The target is a glyoxalase/bleomycin resistance protein/dioxygenase from Alphaproteobacteria. Its site spans helices, strands and loops, mixing hydrophobic side chains with charged and polar ones.

Target sequence: MSIEFNHTILATQDAHGSALFLAEILGLQPPRRWGPFWMVTTDNGANLDYMDVGHAVVPQHYAFLVDDTSFDALHDRLGKRSLPYWADPQRRKLGMNDHDGGRGLYFNDLNGHLLEVITRPYSSGGWNP

Starting binder, a 91-residue minibinder: GLSKEEQFSAVMRALHYAIVKGLHGSPLRREFMRVRNELVKLHDQSPEAAAAYIERQKGSSLRKVYDILKEYSESDPEAAELARDLERVLQ

The predicted pose of the binder on its target:
């Protein structure tokens, strides 16, 4: 018996451009269009479905667990694009953190959604929100 | 003066901030998204292509980005820093 997170809808005012940005930075497959959505699929099969809305976007938070090779590549892309990233969710300290003995960082998508990538789950007993 | 890579960095950071904060209506945000995407594409080709594009945008889209940064500068130290950096590009 299992329950798996399958997908979420991300509000935006430019679904295609937002999906392209996420796929670009994380190194995921190109987005696919499905009805009103531009979908980005993570490696464990969950979809982030970008949908245009007619109202202001309320920022949300999304975190991705990535392996070290993927982290190195996305970290390089953030630097090459001169995109800021922070060690903390309050965006107080530029750079990376080492929570739970791994690496982590936060950055904004083009909608103001706070994206996070980590190499180790916070369940290691060192969780500090 | 600024090197081509320093100009690129200043412009990219400014565009990203303005896009994230820019709720001025869809036309400005879409304009900045187009400029950002074209700049990334050109920079992937060469630093020279990116620099030429930045030069063409100084009197148009990048001036609008600067105005937004200045608007936020009184309440956001990051916007103030980005505005100073972008101002050096726009001179």
């Amino acid at each position: 018996m299992s329950i798996e997170f399958n997908h979420t809808i991300l509000a935006t005012q430019d679904a295609h451009g937002s999906a392209l940005f996420l796929a670009e930075i994380l190194g995921l497959q190109p987005p696919r269009r499905w009805g009103p959505f531009w979908m980005v699929t993570t490696d464990n099969g969950a979809n982030l479905d970008y949908m245009d809305v007619g109202h202001a976007v309320v920022p949300q938070h999304y975190a991705f667990l990535v392996d070290d090779t993927s982290f190195d590549a996305l970290h390089d892309r953030l630097g090459k694009r001169s995109l800021p990233y922070w060690a903390d969710p309050q965006r107080r300290k530029l750079g990376m953190n080492d929570h739970d003995g791994g690496r982590g960082l936060y950055f904004n998508d083009l909608n103001g959604h706070l994206l996070e990538v980590i190499t180790r789950p916070y369940s290691s007993g060192g969780w500090n929100p | 003066g600024l090197s081509k890579e320093e100009q690129f960095s200043a412009v990219m950071r400014a565009l990203h901030y303005a896009i994230v904060k820019g709720l001025h209506g869809s036309p400005l945000r879409r304009e900045f998204m187009r400029v950002r995407n074209e700049l990334v594409k050109l920079h992937d080709q060469s630093p020279e292509a990116a620099a030429a594009y930045i030069e063409r945008q100084k009197g148009s889209s990048l001036r609008k980005v600067y105005d937004i940064l200045k608007e936020y500068s009184e309440s956001d130290p990051e916007a103030a820093e980005l505005a100073r950096d972008l101002e050096r590009v726009l001179q």

The binder's first two helices face the target's hydrophobic Phe21, Leu83 and Leu110 and its charged Glu24 and Arg81. All structures and binding outcomes here are computed, not measured. Each variant makes replacements in the parent sequence, the best binder so far, and is compared with it.

Would V20T make the binder hold the target any differently?

Result: Yes, predicted binding is stronger, and V20T is carried forward. In helix 1, Val20 rests against target Leu110, whereas Thr20 only grazes target residues Asp109 through Gly112. Threonine is similar in size but carries a hydroxyl, which may suit this partly polar stretch.

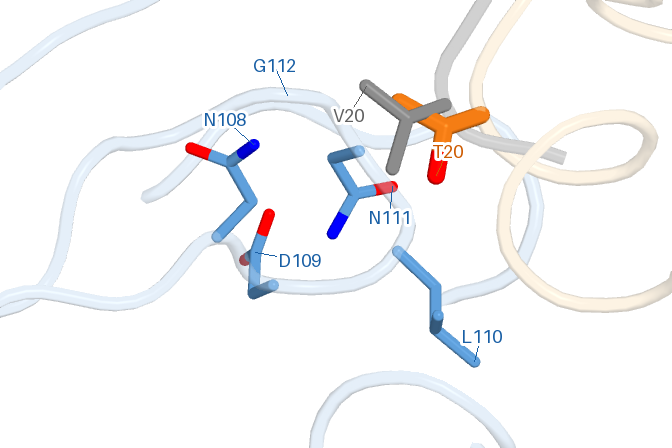
V20T beside target Asn108 through Gly112, with the old side chain gray, the new one orange and target residues blue. The close-ups each come from a single predicted structure, whose polar contacts are dashed; the description keeps to bonds found in a majority of the models.

What is the call on M33I: keep, cut or indifferent?

Result: Cut; predicted binding worsens. In helix 2, Ile33 retains methionine's contacts with target Gly17 and Leu110 and adds Asp14. The contacts do not explain the decline, though a stiffer, branched side chain may fit less comfortably.

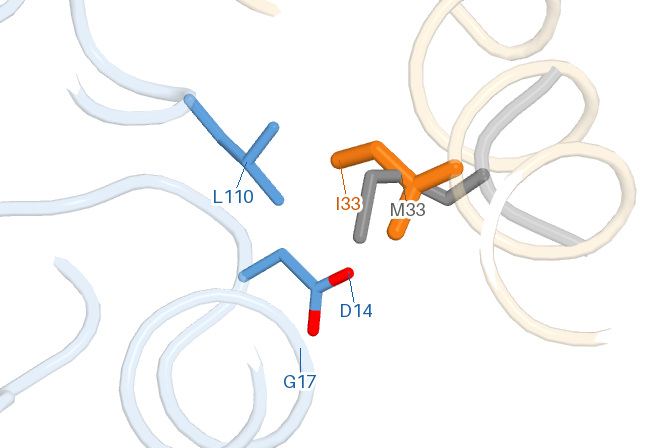
M33I with target Asp14, Gly17 and Leu110.

Is F8D+R13N+R36K bad news for binding?

Result: Yes, predicted binding suffers greatly. In the parent sequence, Phe8 skims target Lys80, Arg13 meets target Ser82, and Arg36 lies against target Phe21 while forming a salt bridge with Glu24. The variant cannot be placed reliably, and no single replacement can be blamed.

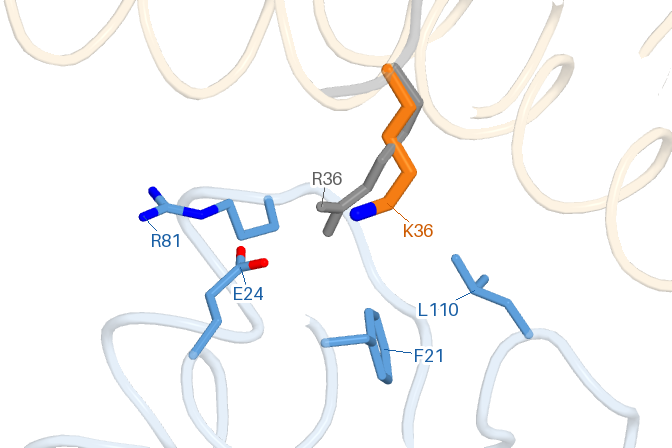
R36K, overlaid on the parent's pose, with target Phe21, Glu24, Arg81 and Leu110.

Would R36F change how the binder holds the target?

Result: Yes, it is predicted to bind more weakly. Binder Phe36 reaches target Phe21, Leu83 and Leu110 but cannot pair with Glu24 as arginine does. Binder Asp44 also loses its salt bridge to target Arg81. In this parent sequence, the lost charge pairs may outweigh the added hydrophobic contact.

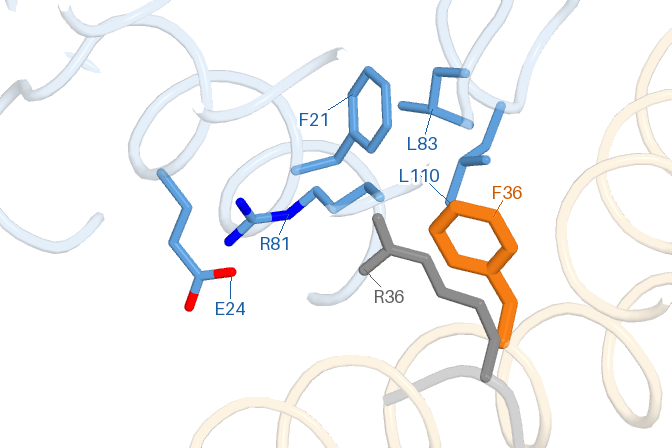
R36F with target Phe21, Glu24, Arg81, Leu83 and Leu110.

Keep, cut or indifferent: where does S9K+N37L fall?

Result: Cut; modelled binding is far worse. Binder Ser9 hydrogen-bonds to target Ser82, while binder Asn37, in helix 2, has no consistent partner. Without a dependable structure for the variant, the cause stays open.

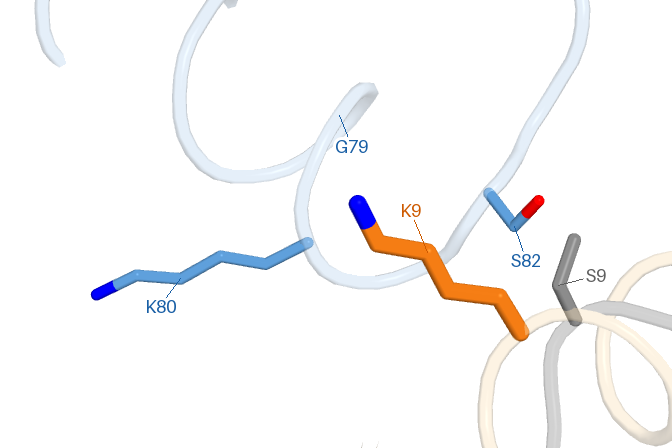
S9K with target Gly79, Lys80 and Ser82.

Frankly, does H16V+M33K+H43K hurt binding?

Result: Yes, predicted binding falls sharply, and no trustworthy pose emerges. Beforehand, the binder's His16 sits against target Leu83 and Leu110, its Met33 against target Gly17 and Leu110, and its His43 just reaches target Lys80. Shortening one side chain and charging another beside those leucines could both be costly.

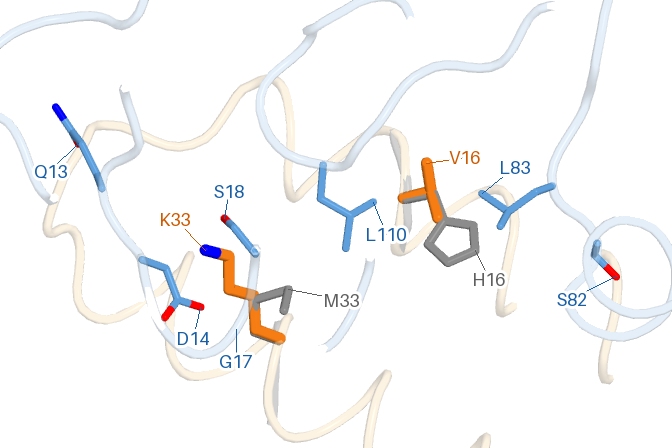
H16V+M33K, overlaid on the parent's pose, with target residues including Gly17, Leu83 and Leu110.

Would F8Y+M33I bind any differently from the parent sequence?

Result: Yes, far more weakly in the prediction. Binder Tyr8 brushes target Arg81 as well as Lys80, and binder Ile33 touches target Asp14 and Leu110 but leaves Gly17. M33I alone costs less, suggesting that tyrosine adds to the harm, though its faint contacts do not show how.

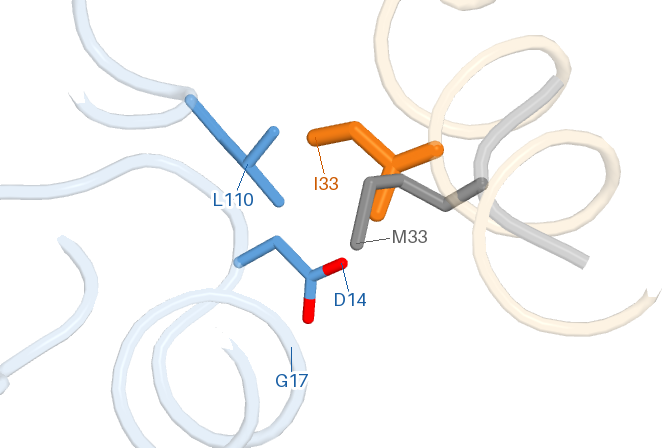
M33I beside target Asp14, Gly17 and Leu110.

What is the verdict on S9K+I19L+R29A: keep, cut or indifferent?

Result: Keep; predicted binding improves greatly, and all three join the parent sequence. Binder Lys9 gives up serine's hydrogen bond to target Ser82, and Leu19 in helix 1 stays on target Leu110. Ala29 in helix 2 trades arginine's hydrogen bonds to target Asn111 and the Leu110 backbone for contact with Gln13.

Elsewhere, binder Thr20 gains target Asn108, binder Arg36 gains target Leu110, and binder Asn37 hydrogen-bonds to the target's Gly17 backbone. The helices may be settling into a better fit, but the credit belongs to the set.

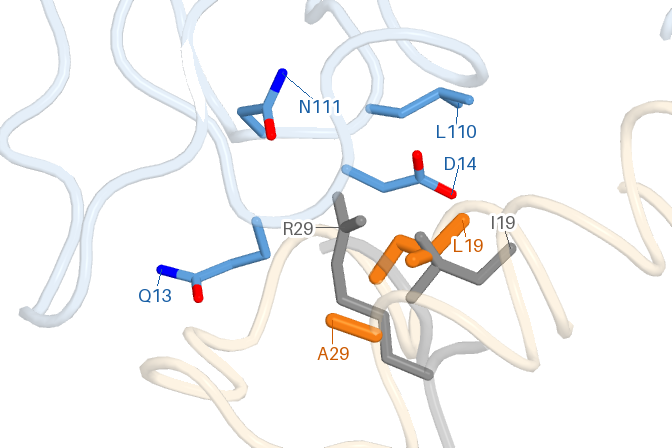
R29A+I19L with target Gln13, Asp14, Leu110 and Asn111.

Is D44G bad news for binding?

Result: Yes, modelled binding suffers badly, and the binder's placement becomes uncertain. Glycine removes the side chain that pairs with target Arg81, and its flexibility may also loosen helix 2.

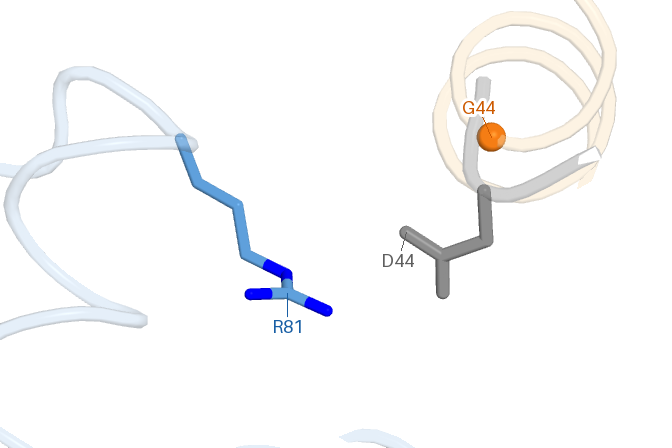
D44G with target Arg81.

Would L19M+R36H alter the binder's grip?

Result: Yes, the predicted grip is much weaker. Binder Met19 still meets target Leu110, and binder His36 keeps target Phe21 and Leu110 but loses the salt bridge to Glu24. The bridge from binder Asp44 to target Arg81 goes too. Histidine may offer too little in return, though its effect is not separated from methionine's.

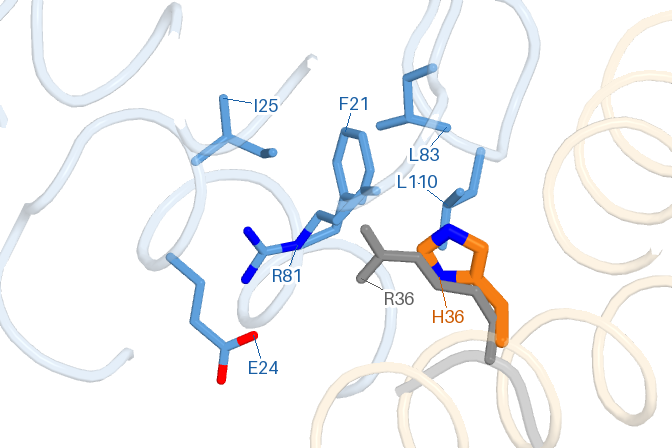
R36H with target residues including Phe21, Glu24 and Leu110.

Keep, cut or indifferent on M12E+T20Q+H24V?

Result: Cut; computed binding worsens. Binder position 12 shifts from target Arg81 to Leu83, binder Gln20 adds a hydrogen bond to target Asn108, and the binder's loop position 24 loses a faint touch on target Ala56. Placing a charged glutamate against leucine may cost more than the new bond returns.

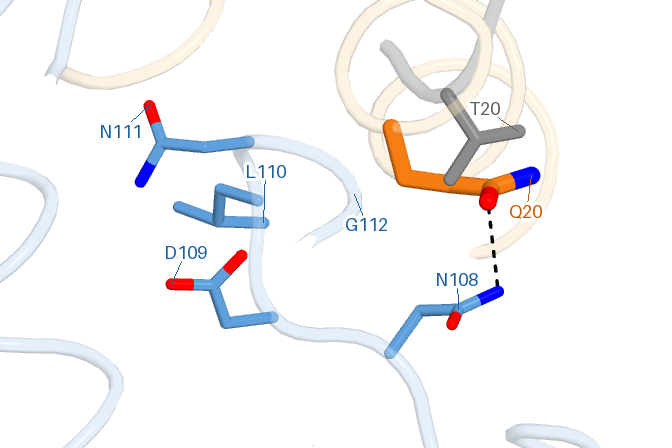
T20Q with target Asn108 through Gly112.

Does K9R spell trouble for binding?

Result: No, the prediction is about the same, and the parent sequence stays. Lysine and arginine both only skim target Ser82, which may be why exchanging these long, positive side chains matters little.

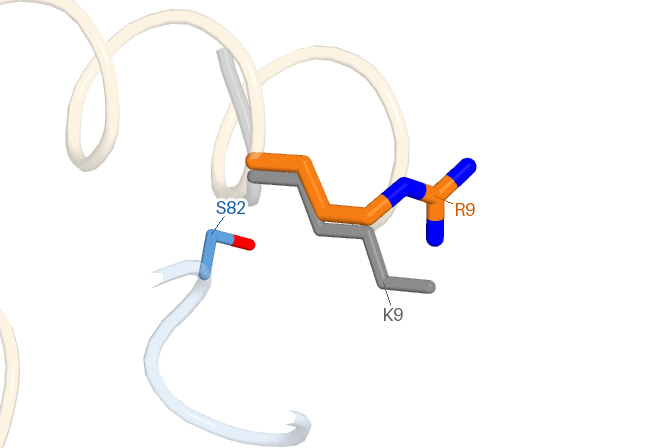
K9R with target Ser82.

Would K9T+R30S make any difference to binding?

Result: No, essentially none is predicted, and neither is carried forward. Binder Thr9 remains at the fringe of target Ser82. In helix 2, Ser30 keeps contact with target Asp14 and hydrogen-bonds to it, perhaps offsetting the loss of arginine's bond to the target's Gln13 backbone.

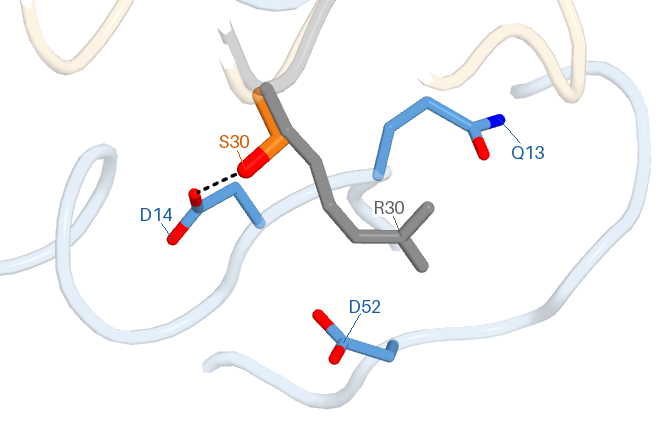
R30S with target Gln13, Asp14 and Asp52.

What is the call on K21E+R36F: keep, cut or indifferent?

Result: Keep; predicted binding improves, and both enter the parent sequence. In helix 1, Lys21 has no lasting partner, whereas Glu21 forms a salt bridge with target Arg91. Binder Phe36 covers target Phe21, Leu83 and Leu110, while the bridges to target Glu24 and Arg81 disappear. Since R36F alone fares worse in an earlier parent, Glu21 or the intervening replacements probably tip the balance.

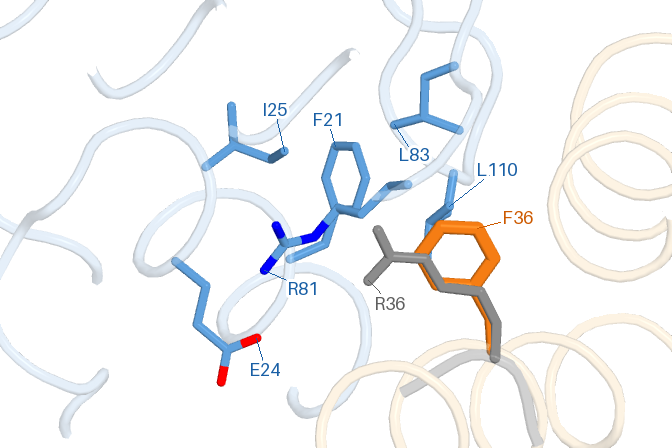
R36F with target residues including Phe21, Leu83 and Leu110.

Is R13P+F36Y bad news for binding?

Result: Yes, predicted binding suffers. Binder position 13 moves from target Pro84 to Ser82, and binder Tyr36 keeps target Phe21 and Leu110 but loses Leu83. Binder Lys9, Met12 and Thr20 also lose contacts. Proline may distort helix 1, and tyrosine's hydroxyl may sit poorly on the hydrophobic patch.

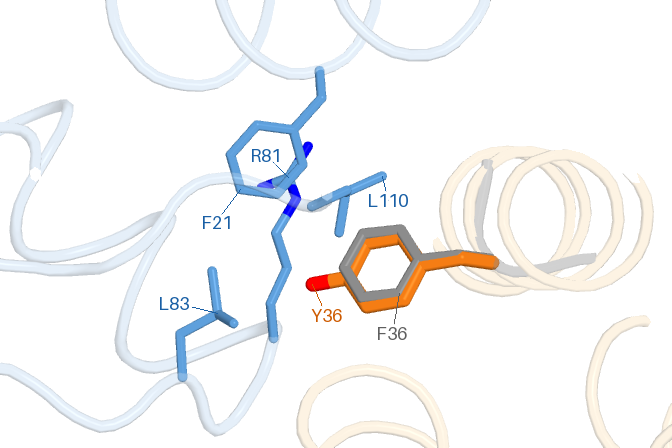
F36Y with target Phe21, Arg81, Leu83 and Leu110.

Would L19Y+F36L leave binding any different?

Result: Yes, it is predicted to be far weaker, with no reliable bound arrangement. The binder's Leu19 and Phe36 both lean on target Leu110 in the parent. Tyrosine could crowd that spot, while leucine could leave the patch underfilled.

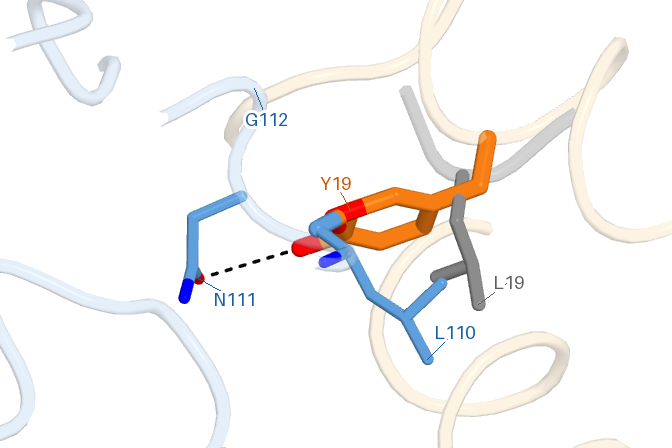
L19Y with target Leu110, Asn111 and Gly112.

Keep, cut or indifferent on K9Q+H16T+N37Y?

Result: Cut; modelled binding is much worse. Binder Gln9 stays on target Ser82, and binder Tyr37 adds packing against target Gly17, Phe21 and Leu110 and a bond to the Ser18 backbone. However, binder Thr16 scarcely reaches target Leu83 and Pro84 and lacks histidine's bond to the Asn108 backbone. That loss may dominate, or the bulky tyrosine may shift the fit.

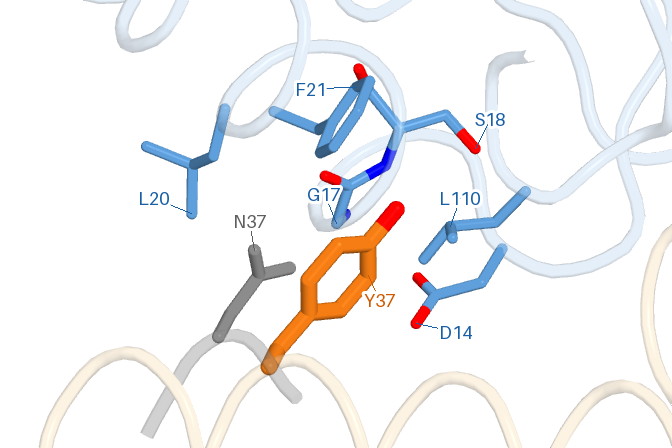
N37Y with target residues including Gly17, Ser18, Phe21 and Leu110.

The best design overall carries S9K+I19L+V20T+K21E+R29A+R36F. It is predicted to bind far better than the starting binder, with a confidently modelled interface.

Final sequence: GLSKEEQFKAVMRALHYALTEGLHGSPLAREFMRVFNELVKLHDQSPEAAAAYIERQKGSSLRKVYDILKEYSESDPEAAELARDLERVLQ

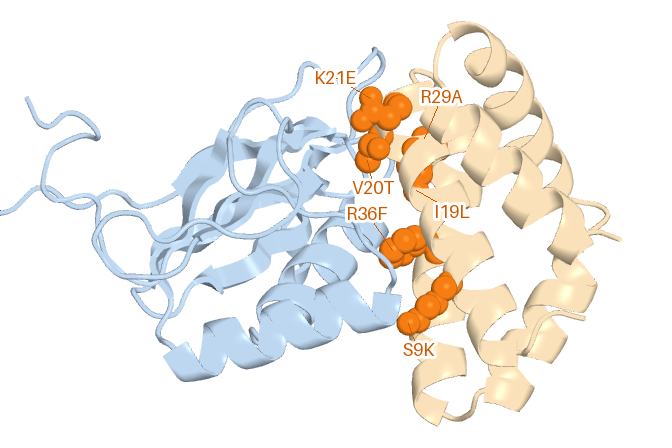
The whole final complex, with the target pale blue, the binder pale orange and side chains that differ from the start as orange spheres.

What does this target want from a binder? The predictions favor a hydrophobic centre, with binder Leu19, Met33 and Phe36 around target Leu110, and Phe36 extending to target Phe21 and Leu83. That phenylalanine is favored only in a variant that also pairs binder Glu21 with target Arg91; in an earlier parent, arginine does better. Alongside, they favor binder His16 against target Leu83 and Pro84, a small polar Thr20 near target Asn108 and, as part of a set, a small Ala29. At the edge, binder position 9 tolerates lysine, arginine or threonine, and position 30 a hydrogen-bonding arginine or serine.

The predictions argue against isoleucine at binder position 33 and glycine at 44, even though the final design lacks Asp44's salt bridge. Less certainly, because these come in combined replacements, they disfavor shorter side chains at 16, charge at 12 or 33, proline at 13, tyrosine at 8 or 19, and lysine, histidine, tyrosine or leucine at 36.